User: The target is the Sigma 54 modulation protein/S30EA ribosomal protein from Spirochaetales.

Target sequence: MTKNVSAVGFDFEKKQSDMIETKLKRIAYAEDLIVDFTMRVKYDKEYSFDATFNFRWGTQGHVTSRDYSFDAGLNKLMDTLDTKIKKEKDKIQDHTK

Starting nanobody, numbered sequentially along the chain: QWQLVESGGGLVQAGGSLRLSCTASGRVSNIHAMGWYRQTAGNEREWVAYIYLNGLTHYADSVKGRFTISRDNAKNTVYLQMNSLKPEDTAVYYCAAEVIVSRTRTFMKLKESWGQGTPVTVSS

The two are predicted to dock like this:
Amino acid sequence: MTKNVSAVGFDFEKKQSDMIETKLKRIAYAEDLIVDFTMRVKYDKEYSFDATFNFRWGTQGHVTSRDYSFDAGLNKLMDTLDTKIKKEKDKIQDHTK
Amino acid sequence: QWQLVESGGGLVQAGGSLRLSCTASGRVSNIHAMGWYRQTAGNEREWVAYIYLNGLTHYADSVKGRFTISRDNAKNTVYLQMNSLKPEDTAVYYCAAEVIVSRTRTFMKLKESWGQGTPVTVSS
């Protein structure tokens, strides 16, 4: 899995980039399921997180979150991301049965 | 220097179609993503659609199934095909590009650049 995380129009603080690297470990189980993972973070009065990813079987996933707190917004994104990956994996496994 | 040039806006009846295009004029080689925002008078710009260099696309819920974004990398051009247009799609449409300023193993810093906007009016 290729991972890219971007700050649009600002710089991540070290605490923020460290937290992102730590939280991305939550999807380590999907290393062989996802080809590309891209997350954009934008700040305009609050933080907006936008993650887009390609599965090896050709479908795309997309999840977003917003929060005034970076930590809360990132945690919400990671929860939604985990749910989305598992749902899409279940579809492929059920289809092959 | 370089800039984004939009075209294809205009007046169309509800149910109609328009195709917007946006070209990065000048030399630019580090575009990460291109896309579209729209804005009505007195409101904030609203994200519409983005396409990434790796081919990933995503759309605002309000346009899914009606709008299609595509990219011609050789021309540094992005297209927005807008079908089944509704009066609420009336706005100034802005092209945006995210250009890589710096990169590490996992992290990128992006700078967002904007076009001048192309007006779209959908009459009832």
């Amino acid at each position: 899995m290729t991972k890219n995380v971007s700050a649009v129009g600002f710089d991540f603080e070290k605490k923020q980039s460290d937290m992102i690297e730590t939280k991305l470990k939550r999807i380590a189980y999907a290393e062989d399921l996802i080809v590309d993972f891209t997350m954009r973070v934008k700040y305009d009065k609050e933080y907006s997180f936008d993650a887009t990813f390609n599965f090896r079987w050709g479908t795309q996933g997309h999840v977003t979150s917003r929060d005034y707190s970076f930590d809360a917004g990132l945690n919400k994104l990671m929860d939604t991301l985990d749910t989305k990956i598992k749902k899409e994996k279940d579809k492929i496994q059920d289809h092959t049965k | 220097q370089w800039q984004l040039v939009e075209s294809g806006g205009g007046l169309v009846q509800a149910g109609g179609s328009l195709r917007l295009s946006c070209t990065a004029s000048g030399r630019v080689s580090n575009i990460h993503a291109m896309g579209w925002y729209r804005q009505t008078a007195g409101n904030e710009r609203e994200w519409v659609a983005y396409i990434y260099l790796n081919g990933l696309t995503h759309y605002a819920d309000s346009v899914k199934g009606r709008f299609t974004i595509s990219r011609d990398n050789a021309k540094n051009t992005v297209y927005l095909q807008m079908n089944s247009l509704k009066p609420e799609d009336t706005a100034v449409y802005y092209c945006a590009a995210e250009v890589i300023v710096s990169r590490t193993r996992t992290f990128m810093k992006l700078k967002e650049s904007w076009g001048q906007g192309t007006p779209v009016t959908v009459s009832s």

Model: Every structure and outcome here is predicted; nothing comes from measurement.

User: The first round changes binder Asn54 to Asp and His58 to Asp. Asn54 grazes target Asp36, Thr38 and Asn54; His58 hydrogen-bonds to and rests against target His62. Is this variant worth synthesizing for tighter binding?

Model: No, it is predicted to bind worse, so the start remains our reference. No reliable pose emerges. The added negative charges may be unwelcome near target Asp36 and Asp50.

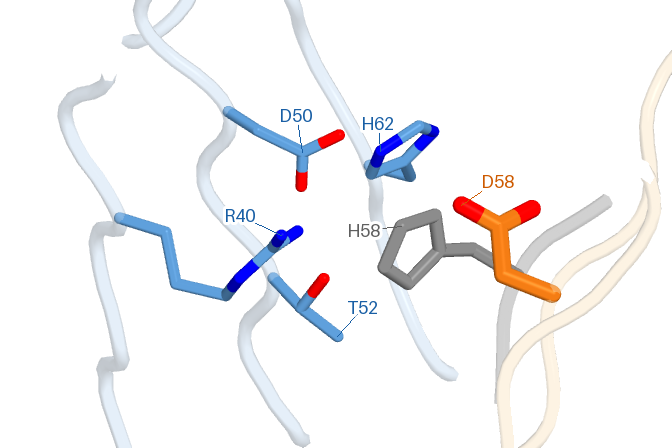
Binder His58 to Asp, with the old side chain gray, the new one orange, and target Arg40, Asp50, Thr52 and His62 blue. The close-ups each come from a single predicted structure, whose polar contacts are dashed; only those that persist from model to model count as bonds in the text.

User: Next are Leu56 to Gly and Arg103 to His. Leu56 lies against target Thr52, Phe53, Asn54 and Gln60; Arg103 brushes target Asn4. Is binding tightened or loosened?

Model: Loosened, by the look of the prediction, with no dependable pose. Glycine has no side chain to replace leucine's packing, a plausible cause, though either mutation could contribute.

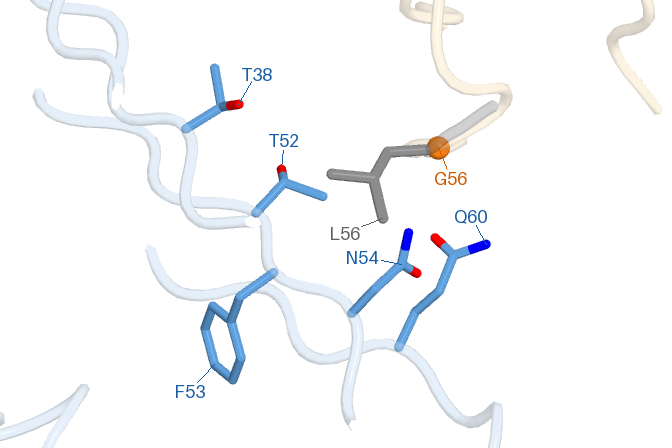
Leu56 to Gly, with target Thr38, Thr52, Phe53, Asn54 and Gln60.

User: Binder Glu98 touches target Val8 and salt-bridges to target Arg40; binder Arg105 skims target Lys3. Is binding worse or better with Glu98 to Arg and Arg105 to Glu?

Model: Neither; predicted binding is about unchanged, and the reference stays. Both new residues face like charges, Arg98 near target Arg40 and Glu105 near target Glu21. The pose shifts: binder His32 gains a hydrogen bond to target Asn4, while binder Tyr37 trades contacts and Tyr52 loses packing. The gains may offset the losses.

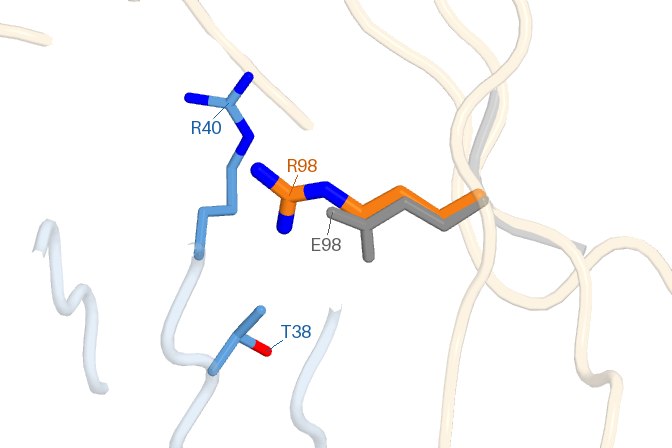
Glu98 to Arg, with target Thr38 and Arg40.

User: Binder Leu53 has no lasting target contact, and His58 engages target His62. Say whether Leu53 to Asn with His58 to Asn raises binding.

Model: It does in the model, and this becomes the reference. Asn58 packs and hydrogen-bonds with both target Thr52 and His62, and binder Tyr52 also reaches that threonine. Asn53 stays out of steady contact. A compact, neutral residue may fit position 58 better, but the mutations are not separated.

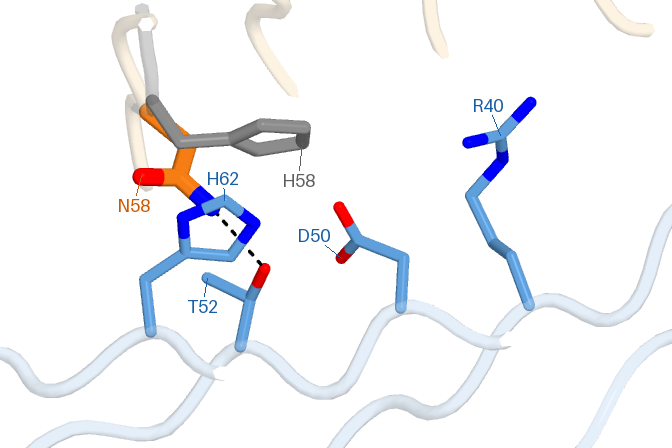
His58 to Asn, with target Arg40, Asp50, Thr52 and His62.

User: Binder Thr57 makes a backbone hydrogen bond to target Gln60; Glu112 touches target Val8 and pairs with target Lys42. Is Thr57 to Phe with Glu112 to Asp worth making?

Model: No, expected binding is far worse, and the pose is uncertain. The shorter aspartate may struggle to reach target Lys42, or phenylalanine may suit polar target Gln60 poorly.

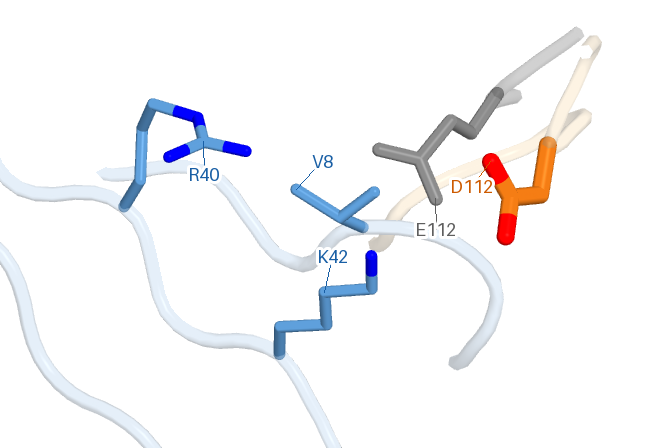
Glu112 to Asp, with target Val8, Arg40 and Lys42.

User: Binder Tyr52 covers target Thr38, Arg40 and Thr52. Met108 rests on target Asn4 and Ser6, its backbone paired with target Val5 and Ala7. Do Tyr52 to His and Met108 to Tyr tighten or loosen binding?

Model: They loosen it greatly in the prediction. His52 retains only target Thr38. Tyr108 keeps methionine's contacts and hydrogen-bonds to target Asn4, but binder Arg103 loses its bond there. Reduced packing and competition for that asparagine may both cost.

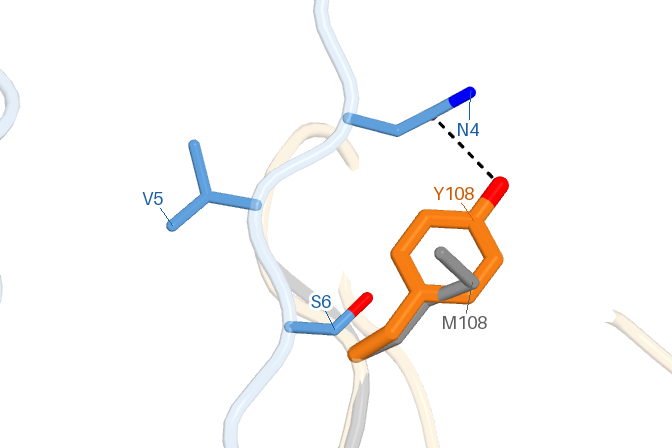
Met108 to Tyr, with target Asn4, Val5 and Ser6.

User: Binder Asn54 grazes target Asp36, while Asn58 bonds to target Thr52 and His62. Is binding worse or better with Asn54 to Tyr and Asn58 to Tyr?

Model: Worse, as modelled. Tyr54 hydrogen-bonds to target Thr38, but Tyr58 gives up both bonds and lies on target Thr52 and Gln60. Binder Tyr52 and Glu98 lose some packing too, suggesting the rings crowd this surface.

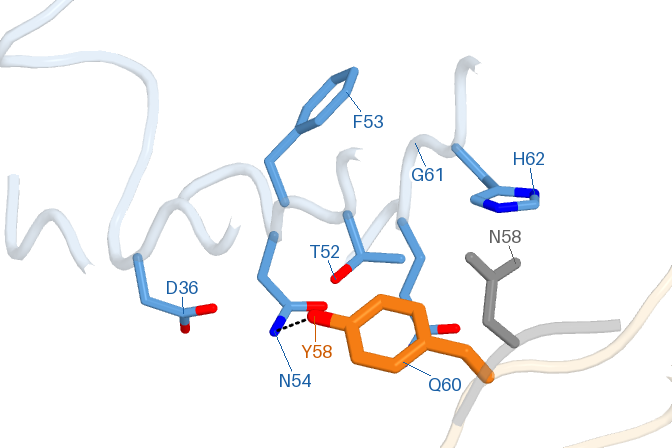
Asn58 to Tyr, with target residues including Thr52, Gln60 and His62.

User: Binder His32 only brushes target Thr38, as Arg105 does target Lys3. Say whether His32 to Tyr with Arg105 to Ser raises binding.

Model: It does, by prediction, and both mutations join the reference. Tyr32 hydrogen-bonds to target Thr38, while Ser105 has no stable contact. Binder Glu44 gains a salt bridge to target Arg66, though Glu98 loses packing against target Arg40. Tyrosine's longer reach may help, as may removing a positive charge near target Lys3.

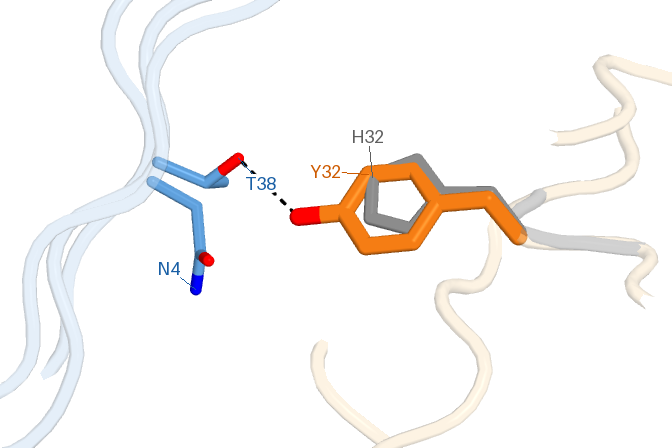
His32 to Tyr, with target Asn4 and Thr38.

User: Binder Arg103 hydrogen-bonds to target Asn4, and Met108 lies along target Asn4 through Ala7. Is Arg103 to Ala with Met108 to Glu worth synthesizing?

Model: No, computed binding is far worse, without a trustworthy pose. Alanine cannot make arginine's side-chain bond, and partly burying a charge in methionine's place is probably costly.

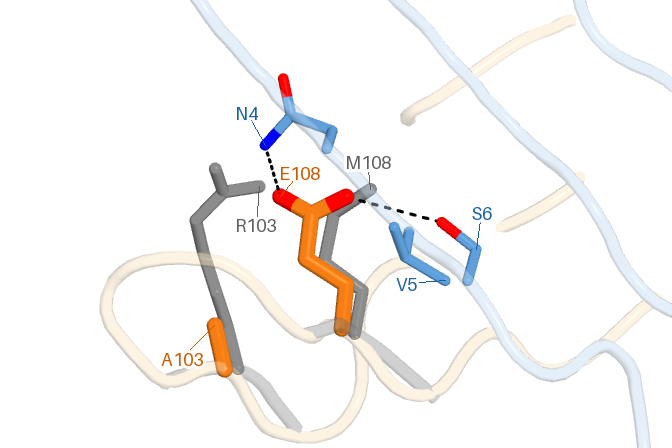
Met108 to Glu and Arg103 to Ala, with target Asn4, Val5 and Ser6.

User: Binder Tyr32 bonds to target Thr38, and Arg103 to target Asn4. With Tyr32 to Gln and Arg103 to Lys, is binding tightened or loosened?

Model: Much loosened, going by the model. Gln32 finds no steady partner and Lys103 scarcely reaches target Asn4. Binder Glu44, Trp47 and Thr57 also lose contacts. Keeping polarity or charge seems insufficient without the original reach and shape.

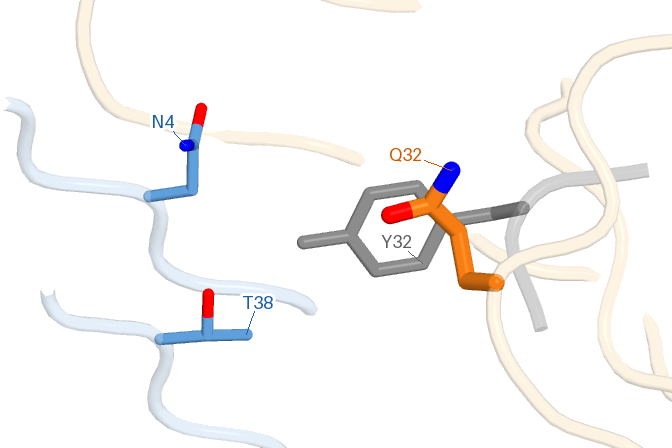
Tyr32 to Gln, with target Asn4 and Thr38.

User: Binder Thr57 holds target Gln60 through a backbone bond; Asn58 now bonds to target Thr52 and leans on target His62. Is binding worse or better with Thr57 to His and Asn58 to Ala?

Model: Better in the prediction, making this the reference. His57 keeps the backbone bond and adds packing and another hydrogen bond with target Gln60. Ala58 still touches target His62. Binder Leu56 reaches target Asp36 and Glu98 pairs with target Lys42, though the Glu44 bridge goes. These gains apparently outweigh asparagine's lost bond.

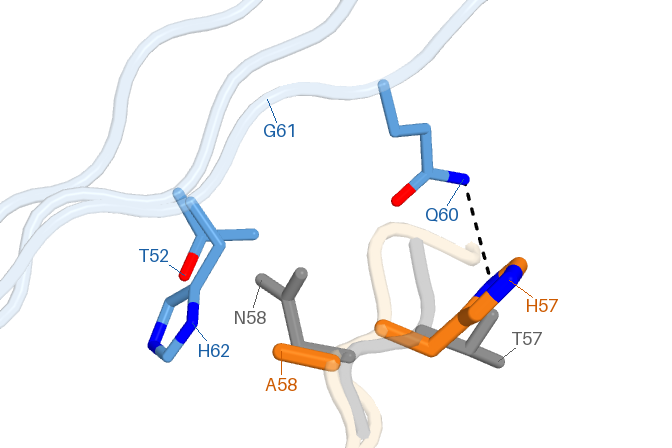
Asn58 to Ala and Thr57 to His, with target Thr52, Gln60, Gly61 and His62.

User: Binder Arg103 bonds to target Asn4, and Ser105 skims target Lys3 and Asn4. Say whether Arg103 to Tyr with Ser105 to Lys raises binding.

Model: It doesn't; it lowers predicted binding. Neither new residue holds a contact. Binder Thr106 gains packing against target Lys3, but Glu98 loses its bridge to target Lys42. The missing bond to target Asn4 probably contributes.

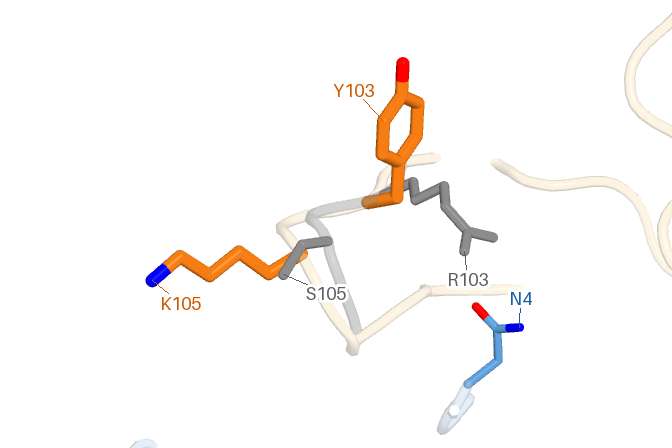
Arg103 to Tyr and Ser105 to Lys, with target Asn4.

User: Binder His57 engages target Gln60; Lys109 lies against target Phe10 and salt-bridges to target Asp11. Is His57 to Ile with Lys109 to Asn worth making?

Model: No, it is expected to bind far worse. Ile57 keeps only the backbone bond, and Asn109 makes just a hydrogen bond to target Asp11. Binder Tyr52 and Glu98 each lose a polar contact too. Giving up both a charge pair and histidine's side-chain contacts likely explains the drop.

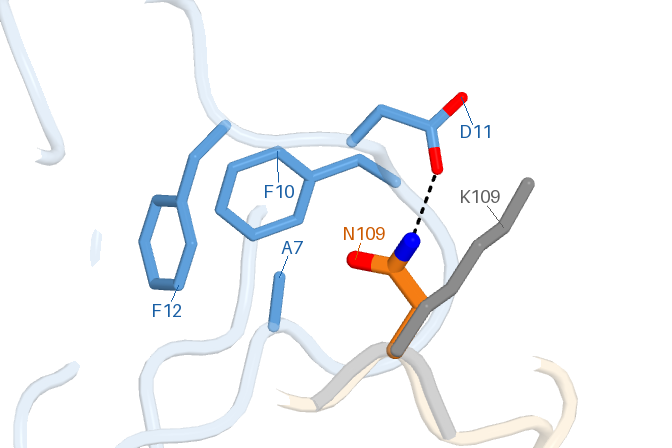
Lys109 to Asn, with target Ala7, Phe10, Asp11 and Phe12.

User: Binder Leu110 sits on target Ser6 and Val8, its backbone paired with target Ala7 and Gly9; His57 holds target Gln60. Do His57 to Asn and Leu110 to Phe tighten or loosen binding?

Model: They loosen it sharply in the model, leaving no convincing pose. The bulkier phenylalanine may disturb the backbone pairing, and asparagine may not replace histidine's contacts.

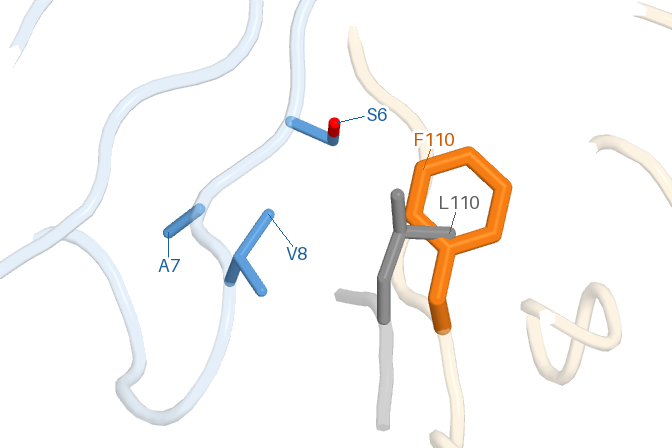
Leu110 to Phe, with target Ser6, Ala7 and Val8.

User: Binder Thr106 and Met108 both pair their backbones with target Val5 and pack along that strand. Is binding worse or better with Thr106 to Phe and Met108 to Pro?

Model: Far worse, as computed. Phe106 merely grazes target Val5 and Glu21, and Pro108 retains only the backbone bond to target Ala7. Proline lacks the amide hydrogen needed to donate a backbone bond, which probably helps unzip the pairing.

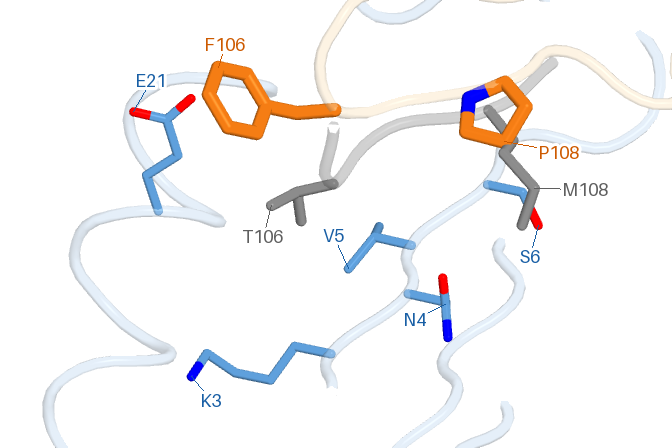
Met108 to Pro and Thr106 to Phe, with target Lys3, Asn4, Val5, Ser6 and Glu21.

User: Binder Ser102 has no persistent contact, while Met108 covers target Asn4 and Ser6. Say whether Ser102 to Gly with Met108 to Phe raises binding.

Model: It doesn't; modelled binding falls. Phe108 keeps the pairing and packing and also touches target Val5, yet binder Tyr52, Glu98 and Thr106 each lose a contact. The local contacts don't explain the fall; ring bulk or glycine's flexibility might unsettle the loop.

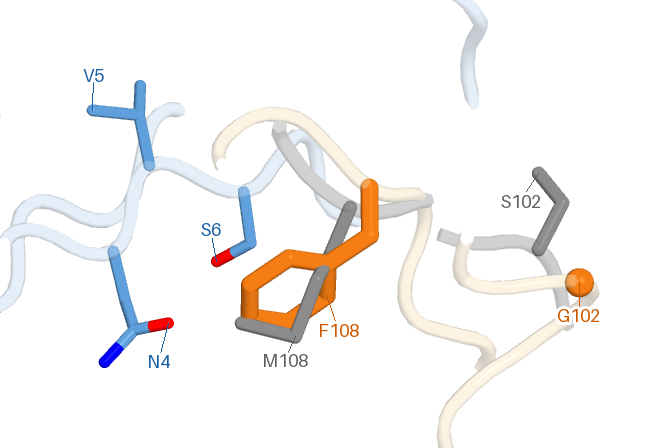
Met108 to Phe and Ser102 to Gly, with target Asn4, Val5 and Ser6.

User: Which design ranks highest overall?

Model: The reference from round eleven, predicted to bind far better than the start. It carries His32 to Tyr, Leu53 to Asn, Thr57 to His, His58 to Ala and Arg105 to Ser.

Its sequence: QWQLVESGGGLVQAGGSLRLSCTASGRVSNIYAMGWYRQTAGNEREWVAYIYNNGLHAYADSVKGRFTISRDNAKNTVYLQMNSLKPEDTAVYYCAAEVIVSRTSTFMKLKESWGQGTPVTVSS

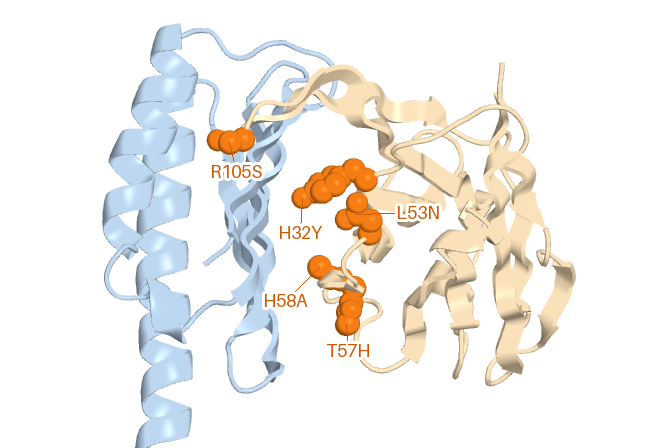
The final complex, with the target pale blue, the binder pale orange and side chains that differ from the start as orange spheres.

User: What does this target want from a binder?

Model: The predictions favor a CDR3 loop whose Thr106, Met108 and Leu110 pair their backbones with target Val5, Ala7 and Gly9, with aliphatic side chains at 108 and 110. Binder Phe107, never varied, nestles among target Val5, Phe12 and the neighboring helix. Long charged side chains flank the pairing: Arg103 meets target Asn4, Lys109 target Asp11, and Glu112 target Lys42. Glu98 bridges target Arg40 and Lys42, though one variant tolerates its reversal.

Across the target's sheet, they favor binder Tyr32 reaching target Thr38, Tyr52 and Leu56 providing broad packing, His57 bonding to target Gln60, and a small neutral residue at 58 beside target His62.

They disfavor aspartate or tyrosine at binder position 58, glycine at 56, proline, glutamate or aromatics at 108, extra bulk at 110, and replacing the charged residues at 103, 109 and 112. Because the mutations come in pairs, each single-position preference remains an inference.